# Reading a nanobody interface on a Succinivibrio nuclease domain

A valine on one of the target's helices lies at the heart of this site, with side chains from the starting nanobody's CDR1 and CDR2 gathered around it. The target is a PD-(D/E)XK nuclease domain-containing protein from Succinivibrio, and the sequence may represent just one domain. Every structure and binding outcome here comes from prediction, and nothing has been measured.

Target sequence: MTSEASPYSREECQKALIKVFSAALNTFGYDDNEAFKSEHYCRDIIYFTLSLSGISAQREVISAKGRADLVVELTDKRYVFEFKLADTKSSEDKLLEEAVEQTKDKRYGEILPIKDLIRFAVVVNSNEKAVTEWKIVDIGL

Starting nanobody: EVQLVESGGGLVQAGGSLRLSCVASGIIFNFGFSAWYRQPPGNERDWVATITPVFEVYADSVKGRFTVSRDNAKNTLYLQMNSLEPEDTATYYCWDFELDIWGQGTLVTVSS

Modelled complex:
């Protein structure tokens, strides 16, 4: 009998990952008297945390249609992240939508070798120093 | 075939303590980026704690009471649960980012 790995296992694991991203942003982000300066700054904090955890990550990964912010390579899976930086709560939904559309348009992560792809759109709020909105992006809608 | 196996669950009175364990059967494996989740009866699975080489992160509901840890010599992931409350009653699952598999869970019942 084949039991599919539960599709819930990937989605349930998202909380664990997102919570680590938020902890890293809060812990390693620069001082209280300035908001984060850029999306690349937030990405670099997350990249560094993953690298110190022994996880293979690459920034600015080029594909035919564009450049992904961050790619994480596991043996049989590839995680792709597109980050947006919000400085107000009211802008988060629009920025999430932009990250989703950019990810769909660019089809990030379609590179060799072929792997199982999981694509994220992620919004970081600079005042909260945390991920505040995110979703998995389905491309073949 | 690698499986995650949780153990250490049981019945405990409120205010008591339990330590859960998780091993990856079939290989020697160092838990690096790993988490505990729980599923209360009739409810969805909720995140409890994550451990990485850099730090540990906890759900607000368990901060100060639960500690996630690992012992590389035993290839075991732990969840130490103190000051247990009836609301902690759940099936507890471990998960690892690199393995990306779930175990069968271990039931914790906290009685008044």
């Amino acid at each position: 009998m084949t039991s599919e790995a539960s599709p819930y296992s990937r989605e349930e694991c998202q909380k664990a990952l997102i919570k680590v991203f938020s902890a890293a942003l809060n812990t390693f982000g620069y001082d209280d008297n300035e908001a984060f300066k850029s999306e690349h700054y937030c990405r670099d904090i997350i990249y560094f945390t993953l690298s110190l955890s022994g996880i293979s990550a690459q920034r600015e990964v080029i594909s035919a249609k564009g450049r992904a912010d961050l790619v994480v390579e596991l043996t049989d899976k590839r995680y792709v992240f597109e980050f947006k930086l919000a400085d107000t709560k009211s802008s988060e939904d629009k920025l999430l939508e932009e990250a989703v559309e950019q990810t769909k348009d660019k089809r990030y992560g379609e590179i060799l070798p072929i792997k199982d792809l999981i694509r994220f759109a992620v919004v970081v709020n600079s005042n909260e120093k945390a991920v505040t909105e995110w979703k998995i992006v389905d491309i073949g809608l | 075939e690698v499986q995650l196996v949780e153990s250490g669950g049981g019945l405990v009175q409120a205010g008591g303590s339990l330590r859960l364990s998780c091993v990856a059967s079939g290989i020697i494996f160092n838990f690096g980026f790993s988490a505990w989740y729980r599923q209360p009866p009739g409810n969805e699975r909720d995140w409890v704690a994550t451990i990485t080489p850099v730090f540990e992160v906890y759900a607000d509901s368990v901060k100060g009471r639960f500690t996630v840890s690992r012992d590389n010599a035993k290839n075991t992931l732990y969840l130490q649960m103190n000051s247990l409350e009836p609301e902690d009653t759940a099936t507890y699952y471990c998960w690892d980012f690199e393995l990306d598999i779930w175990g069968q869970g271990t039931l914790v019942t906290v009685s008044s």

Numbering runs sequentially along each chain, without an antibody numbering scheme. The central valine is target Val20. Each round is compared with the current lead, the best design up to that point.

## Round 1

Binder Asp100, in CDR3, rests against target Lys77 and forms a salt bridge with it. What follows from replacing Asp100 with Glu?

Predicted affinity falls sharply, and the starting design remains the lead. The variant cannot be placed reliably on the target. Glutamate keeps the charge and adds only a methylene group, and there are no trustworthy contacts to explain so large a drop.

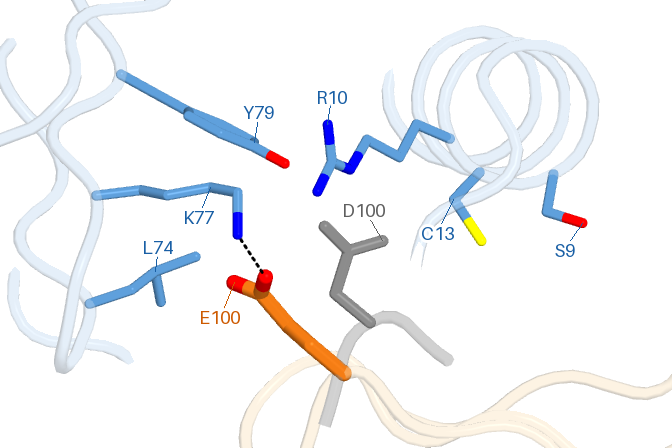
Asp100 to Glu near target Leu74, Lys77 and Tyr79, with the old side chain gray, the new one orange and the target's residues blue. Each close-up shows one of several predicted models, with close polar atoms joined by dashes; a bond that most other predictions lack is treated as absent in the text.

## Round 2

In CDR2, binder Pro53 lies against target Ser53. How does Pro53 to Ala fare?

The replacement is computed to be favorable and is carried forward. Alanine keeps the contact and adds a hydrogen bond from its backbone to target Ser53, while binder Phe33 now reaches target Leu50. Proline has a constrained backbone and no amide hydrogen, so removing it probably lets the loop make this bond.

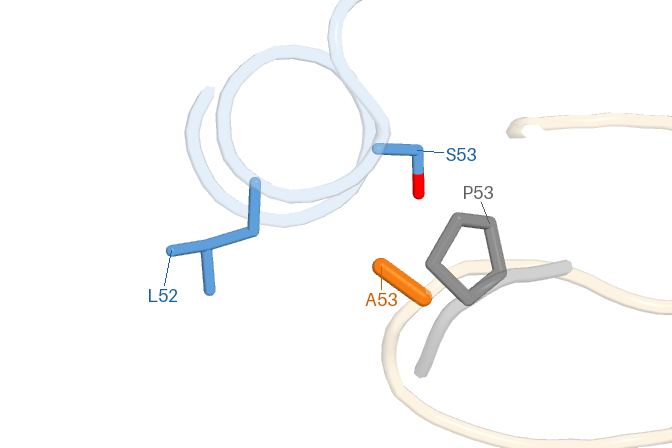
Pro53 to Ala beside target Leu52 and Ser53.

## Round 3

Binder Asp100 still pairs with target Lys77. What does Asp100 to Glu do now that the lead carries Ala53?

Predicted affinity holds about level, so aspartate stays. Glutamate keeps the salt bridge, touches target Leu74 and hydrogen-bonds to target Tyr79. Losses elsewhere may offset this, including those between binder Tyr37 and target Cys13. The contrast with round 1 shows that one replacement can give very different predictions in nearly identical backgrounds.

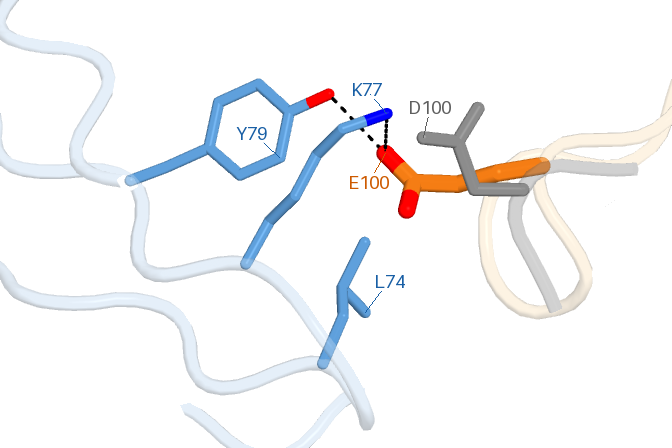
Asp100 to Glu with target Leu74, Lys77 and Tyr79.

## Round 4

Binder Phe33, in CDR1, sits among target Leu17, Val20, Leu50 and Ile55. What is the effect of Phe33 to Tyr?

The variant is a poorer predicted binder and is set aside. The ring keeps those neighbors, and tyrosine adds a hydrogen bond to the backbone of target Leu17. That bond may not repay the cost of stripping water from a hydroxyl and burying it among hydrophobic side chains.

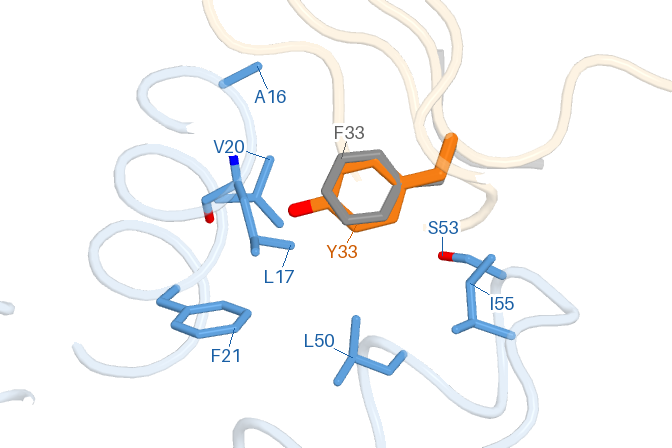
Phe33 to Tyr among target Leu17, Val20, Leu50 and Ile55.

## Round 5

Binder Phe55, in CDR2, covers target Val20, Ala23, Ala24 and Thr49. How does the design respond to Phe55 to Met?

Predicted affinity rises, and Met55 joins the current lead. Methionine keeps both target alanines and trades Val20 and Thr49 for Thr27 and Phe28. A flexible hydrophobic chain may follow this helical surface more easily than a rigid ring.

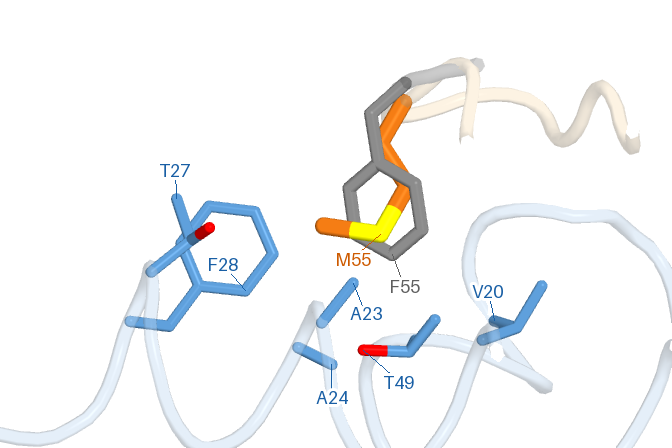
Phe55 to Met near target Ala23, Ala24, Thr27 and Phe28.

## Round 6

Binder Gly32, in CDR1, only grazes target Ser53. What comes of Gly32 to Thr?

Predicted binding is essentially unchanged, and glycine is retained. Threonine also just brushes target Ser53, so the added side chain appears to find little to engage.

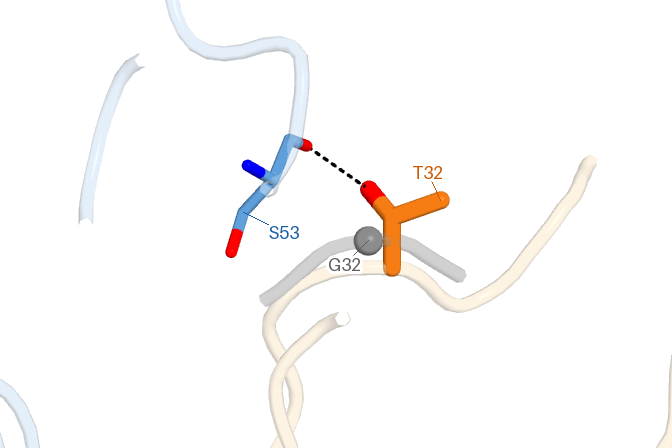
Gly32 to Thr near target Ser53.

## Round 7

Binder Val57, in CDR2, touches target Lys19, Val20 and Ala23, while binder Asp100 holds its salt bridge to target Lys77. What happens with Val57 to Phe and Asp100 to Leu together?

The pair is predicted to diminish binding greatly, and neither is kept. The nanobody shifts on the target, with Phe57 lying against target Ala23, Ala24, Thr27 and Phe28. Leu100 touches target Cys13 and Tyr79 but cannot form a salt bridge, and binder Phe33 loses target Leu17. Both the added bulk and the missing charge could contribute, and this round cannot separate them.

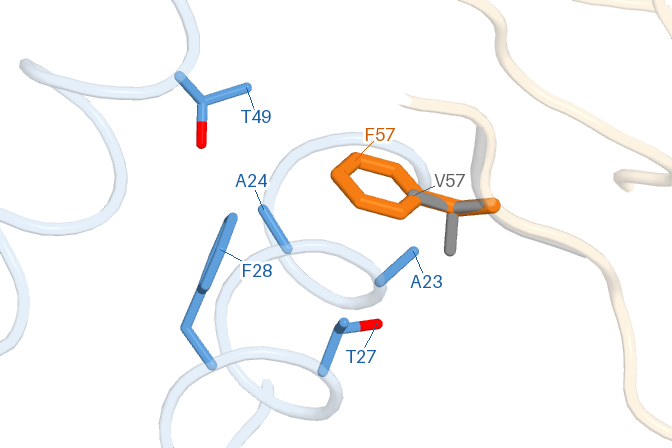
Val57 to Phe near target Ala23, Ala24, Thr27 and Phe28, with the old binder overlaid on the new pose.

## Round 8

In CDR3, binder Phe97 contacts target Leu17, Ile55, Val72, Leu74 and Tyr79, and binder Asp100 pairs with target Lys77. How do Phe97 to Leu and Asp100 to Glu perform together?

This design is a better predicted binder and becomes the current lead. Leu97 keeps target Ile55, Leu74 and Tyr79. Glu100 lies against target Leu74, Lys77 and Tyr79, hydrogen-bonding to the tyrosine, although the salt bridge is absent. Binder Glu98 leaves target Ile55 and gains hydrogen bonds with target Thr75, including one between backbones.

The smaller residue at 97 may let CDR3 settle against that target loop. Glu100 brought no gain by itself earlier, but Leu97 is untested alone, so the credit belongs to the pair.

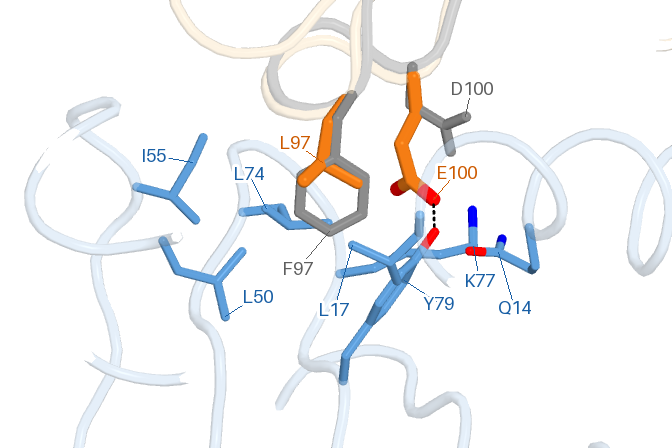
Phe97 to Leu and Asp100 to Glu with target Ile55, Leu74, Lys77 and Tyr79.

## Round 9

Binder Thr50, in CDR2, touches target Val20 and hydrogen-bonds to the backbone of target Ala16. Where does Thr50 to Ala leave the design?

The replacement is computed to be roughly neutral, and the lead stands. Alanine loses the hydrogen bond and makes only glancing contact with either residue. The threonine's interactions seem to add little net benefit.

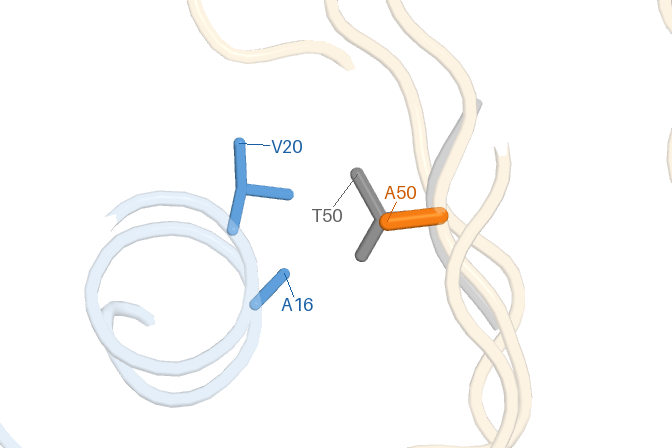
Thr50 to Ala beside target Ala16 and Val20.

## Round 10

Binder Thr52, in CDR2, rests on target Val20, and binder Leu99, in CDR3, skims target Thr75. What results from Thr52 to Val with Leu99 to Asn?

The combination is computed to be unfavorable and is dropped. The binder moves, bringing Val52 against target Thr49 in place of Val20, and Asn99 hydrogen-bonds to target Thr75. In the framework, binder Asp46 loses its salt bridge to target Lys15, and binder Trp47 leaves that lysine too. The altered seating may cost more than the new contacts return, though neither replacement can be singled out.

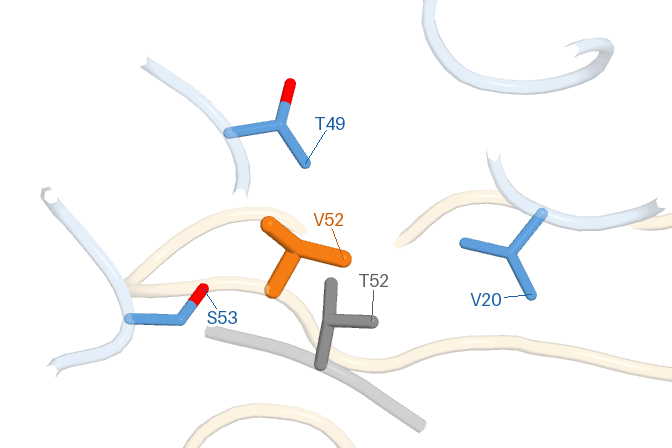
Thr52 to Val near target Val20, Thr49 and Ser53.

## Round 11

Binder Val54, in CDR2, touches target Phe28 and Leu52. Binder Glu100 contacts target Leu74, Lys77 and Tyr79. What do Val54 to Phe and Glu100 to Asp do together?

Predicted affinity stays about the same, so Val54 and Glu100 remain. Phe54 extends its contacts to target Thr49. Asp100 gives up the packing with target Leu74 and Tyr79, but keeps the hydrogen bond to Tyr79 and restores the Lys77 salt bridge. Both replacements may be tolerated, or their effects may cancel.

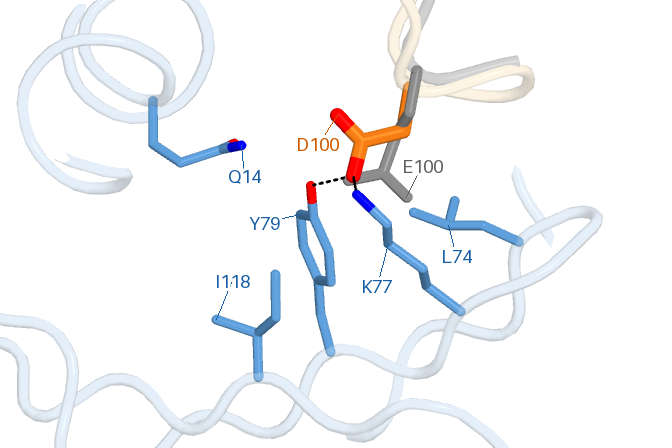
Glu100 to Asp near target Leu74, Lys77 and Tyr79.

## Round 12

Binder Val57 now lies against target Val20 and Ala23. How does Val57 to Phe behave on its own?

Predicted affinity falls, and valine stays. As in round 7, the nanobody shifts and the ring lies over target Ala23, Ala24, Thr27 and Phe28, here reaching Thr49 as well. Binder Phe33 again loses target Leu17, and binder Tyr37 loses hydrogen bonds to the backbone of target Glu12 and Cys13. The ring seems too large to fit without displacing other parts of the interface.

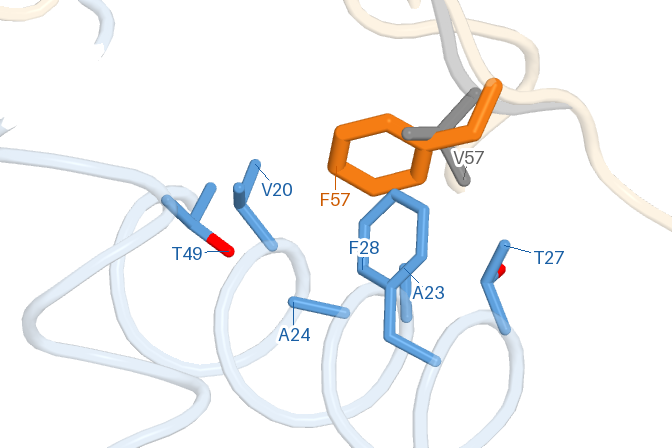
Val57 to Phe near target Val20, Ala23, Ala24, Thr27 and Phe28, with the old binder overlaid on the new pose.

## Round 13

Binder Ala53 touches target Ser53 and hydrogen-bonds to it through the binder's backbone. What does Ala53 to Arg bring?

The variant is a comparable predicted binder and is not adopted. Arginine preserves both interactions without finding a new partner, while binder Glu98 loses some bonding to target Thr75. This suggests that the backbone matters more than the side chain at position 53.

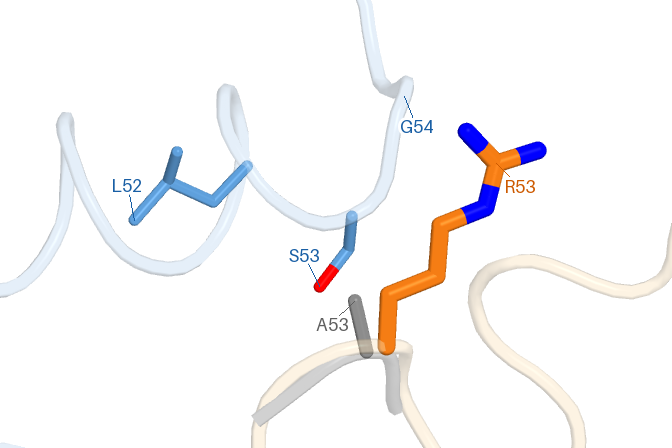
Ala53 to Arg beside target Leu52, Ser53 and Gly54.

## Round 14

Binder Gly32 has only slight contact with target Ser53, and binder Glu98 bonds to target Thr75 through both backbone and side chain. What is the result of Gly32 to Arg with Glu98 to Met?

Predicted binding hardly changes, and the current lead is kept. Arg32 hydrogen-bonds to the backbone of target Gly54. Met98 retains a bond from its backbone to target Thr75 and lies against target Ile55 and Leu74. These new contacts may roughly balance the lost hydrogen bonds.

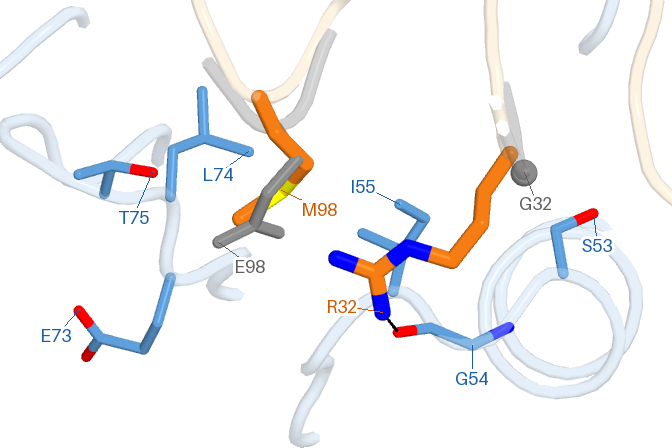
Gly32 to Arg and Glu98 to Met near target Gly54, Ile55, Leu74 and Thr75.

## Round 15

Binder Ala53 packs and hydrogen-bonds with target Ser53, while binder Leu99 is in light contact with target Thr75. How do Ala53 to Gly and Leu99 to Arg turn out?

Together they are predicted to boost binding, and both are carried forward. Gly53 keeps the backbone hydrogen bond without the packing, and Arg99 still only brushes target Thr75. Binder Val54 gains target Thr49, and the backbone of binder Trp47 bonds to target Glu12, while binder Tyr37 loses its hydrogen bonds to that helix. Glycine's flexibility may help CDR2 settle, but the contacts neither clearly explain the gain nor assign it to one replacement.

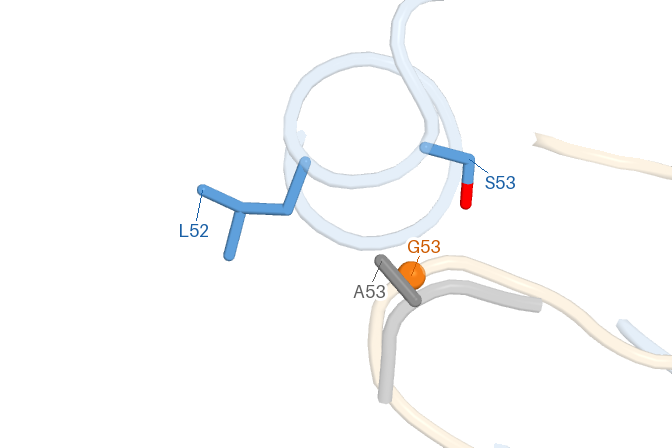
Ala53 to Gly beside target Leu52 and Ser53.

## Round 16

Binder Phe33 is surrounded by target Leu17, Val20, Leu50, Ser53 and Ile55. What follows from Phe33 to Asp?

The replacement is computed to be strongly unfavorable and is discarded. No dependable binding pose emerges. The likely cause is that aspartate removes the ring's packing and brings a charge to a mostly hydrophobic patch, in keeping with the milder setback from tyrosine.

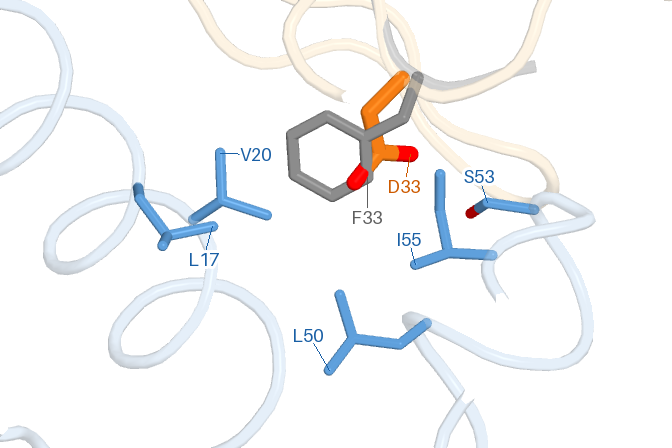
Phe33 to Asp near target Leu17, Val20, Leu50 and Ile55, with the variant overlaid on the earlier design's pose.

## The resulting design

The best design overall comes from round 15. It is a far better predicted binder than the start, and its interface is modelled with confidence. It carries Pro53 to Gly, Phe55 to Met, Phe97 to Leu, Leu99 to Arg and Asp100 to Glu.

Final nanobody: EVQLVESGGGLVQAGGSLRLSCVASGIIFNFGFSAWYRQPPGNERDWVATITGVMEVYADSVKGRFTVSRDNAKNTLYLQMNSLEPEDTATYYCWDLEREIWGQGTLVTVSS

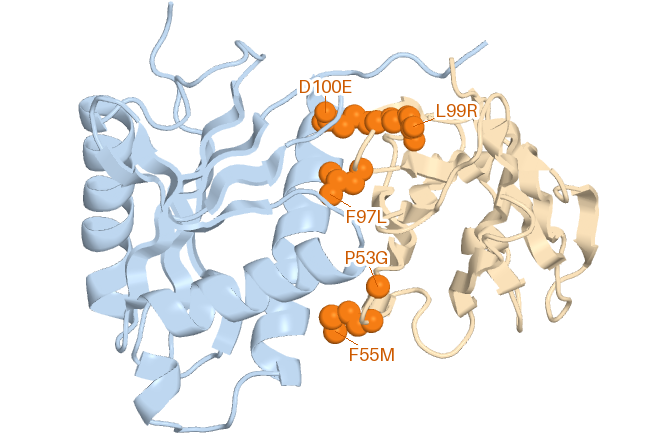
The final complex, with the target pale blue, the binder pale orange and the side chains that differ from the start as orange spheres.

## What this target wants from a binder

The predictions favor hydrophobic packing around target Val20. Phenylalanine at binder position 33 suits the patch formed with target Leu17, Leu50 and Ile55 better than either polar alternative tried. In CDR2, they favor flexible Met55 over target Ala23 and Ala24, compact Val57 beside Val20, and a non-proline residue at 53 whose backbone can bond to target Ser53.

In CDR3, the favored arrangement places Leu97 on target Ile55 and Leu74, the backbone of residue 98 against target Thr75, and an acidic residue at 100 near target Lys77 and Tyr79, with no consistent preference for Glu over Asp. Framework residues Tyr37, Trp47 and Trp102 cover the target helix around Glu12 and Cys13, though their importance is untested. Binder positions 32 and 50 appear tolerant of the replacements tried.

The predictions argue against a hydroxyl or negative charge at 33, proline at 53 and a bulky ring at 57. They also give no reason to chase new contacts for their own sake, since every variant seen to shift the nanobody on the target is a poorer predicted binder.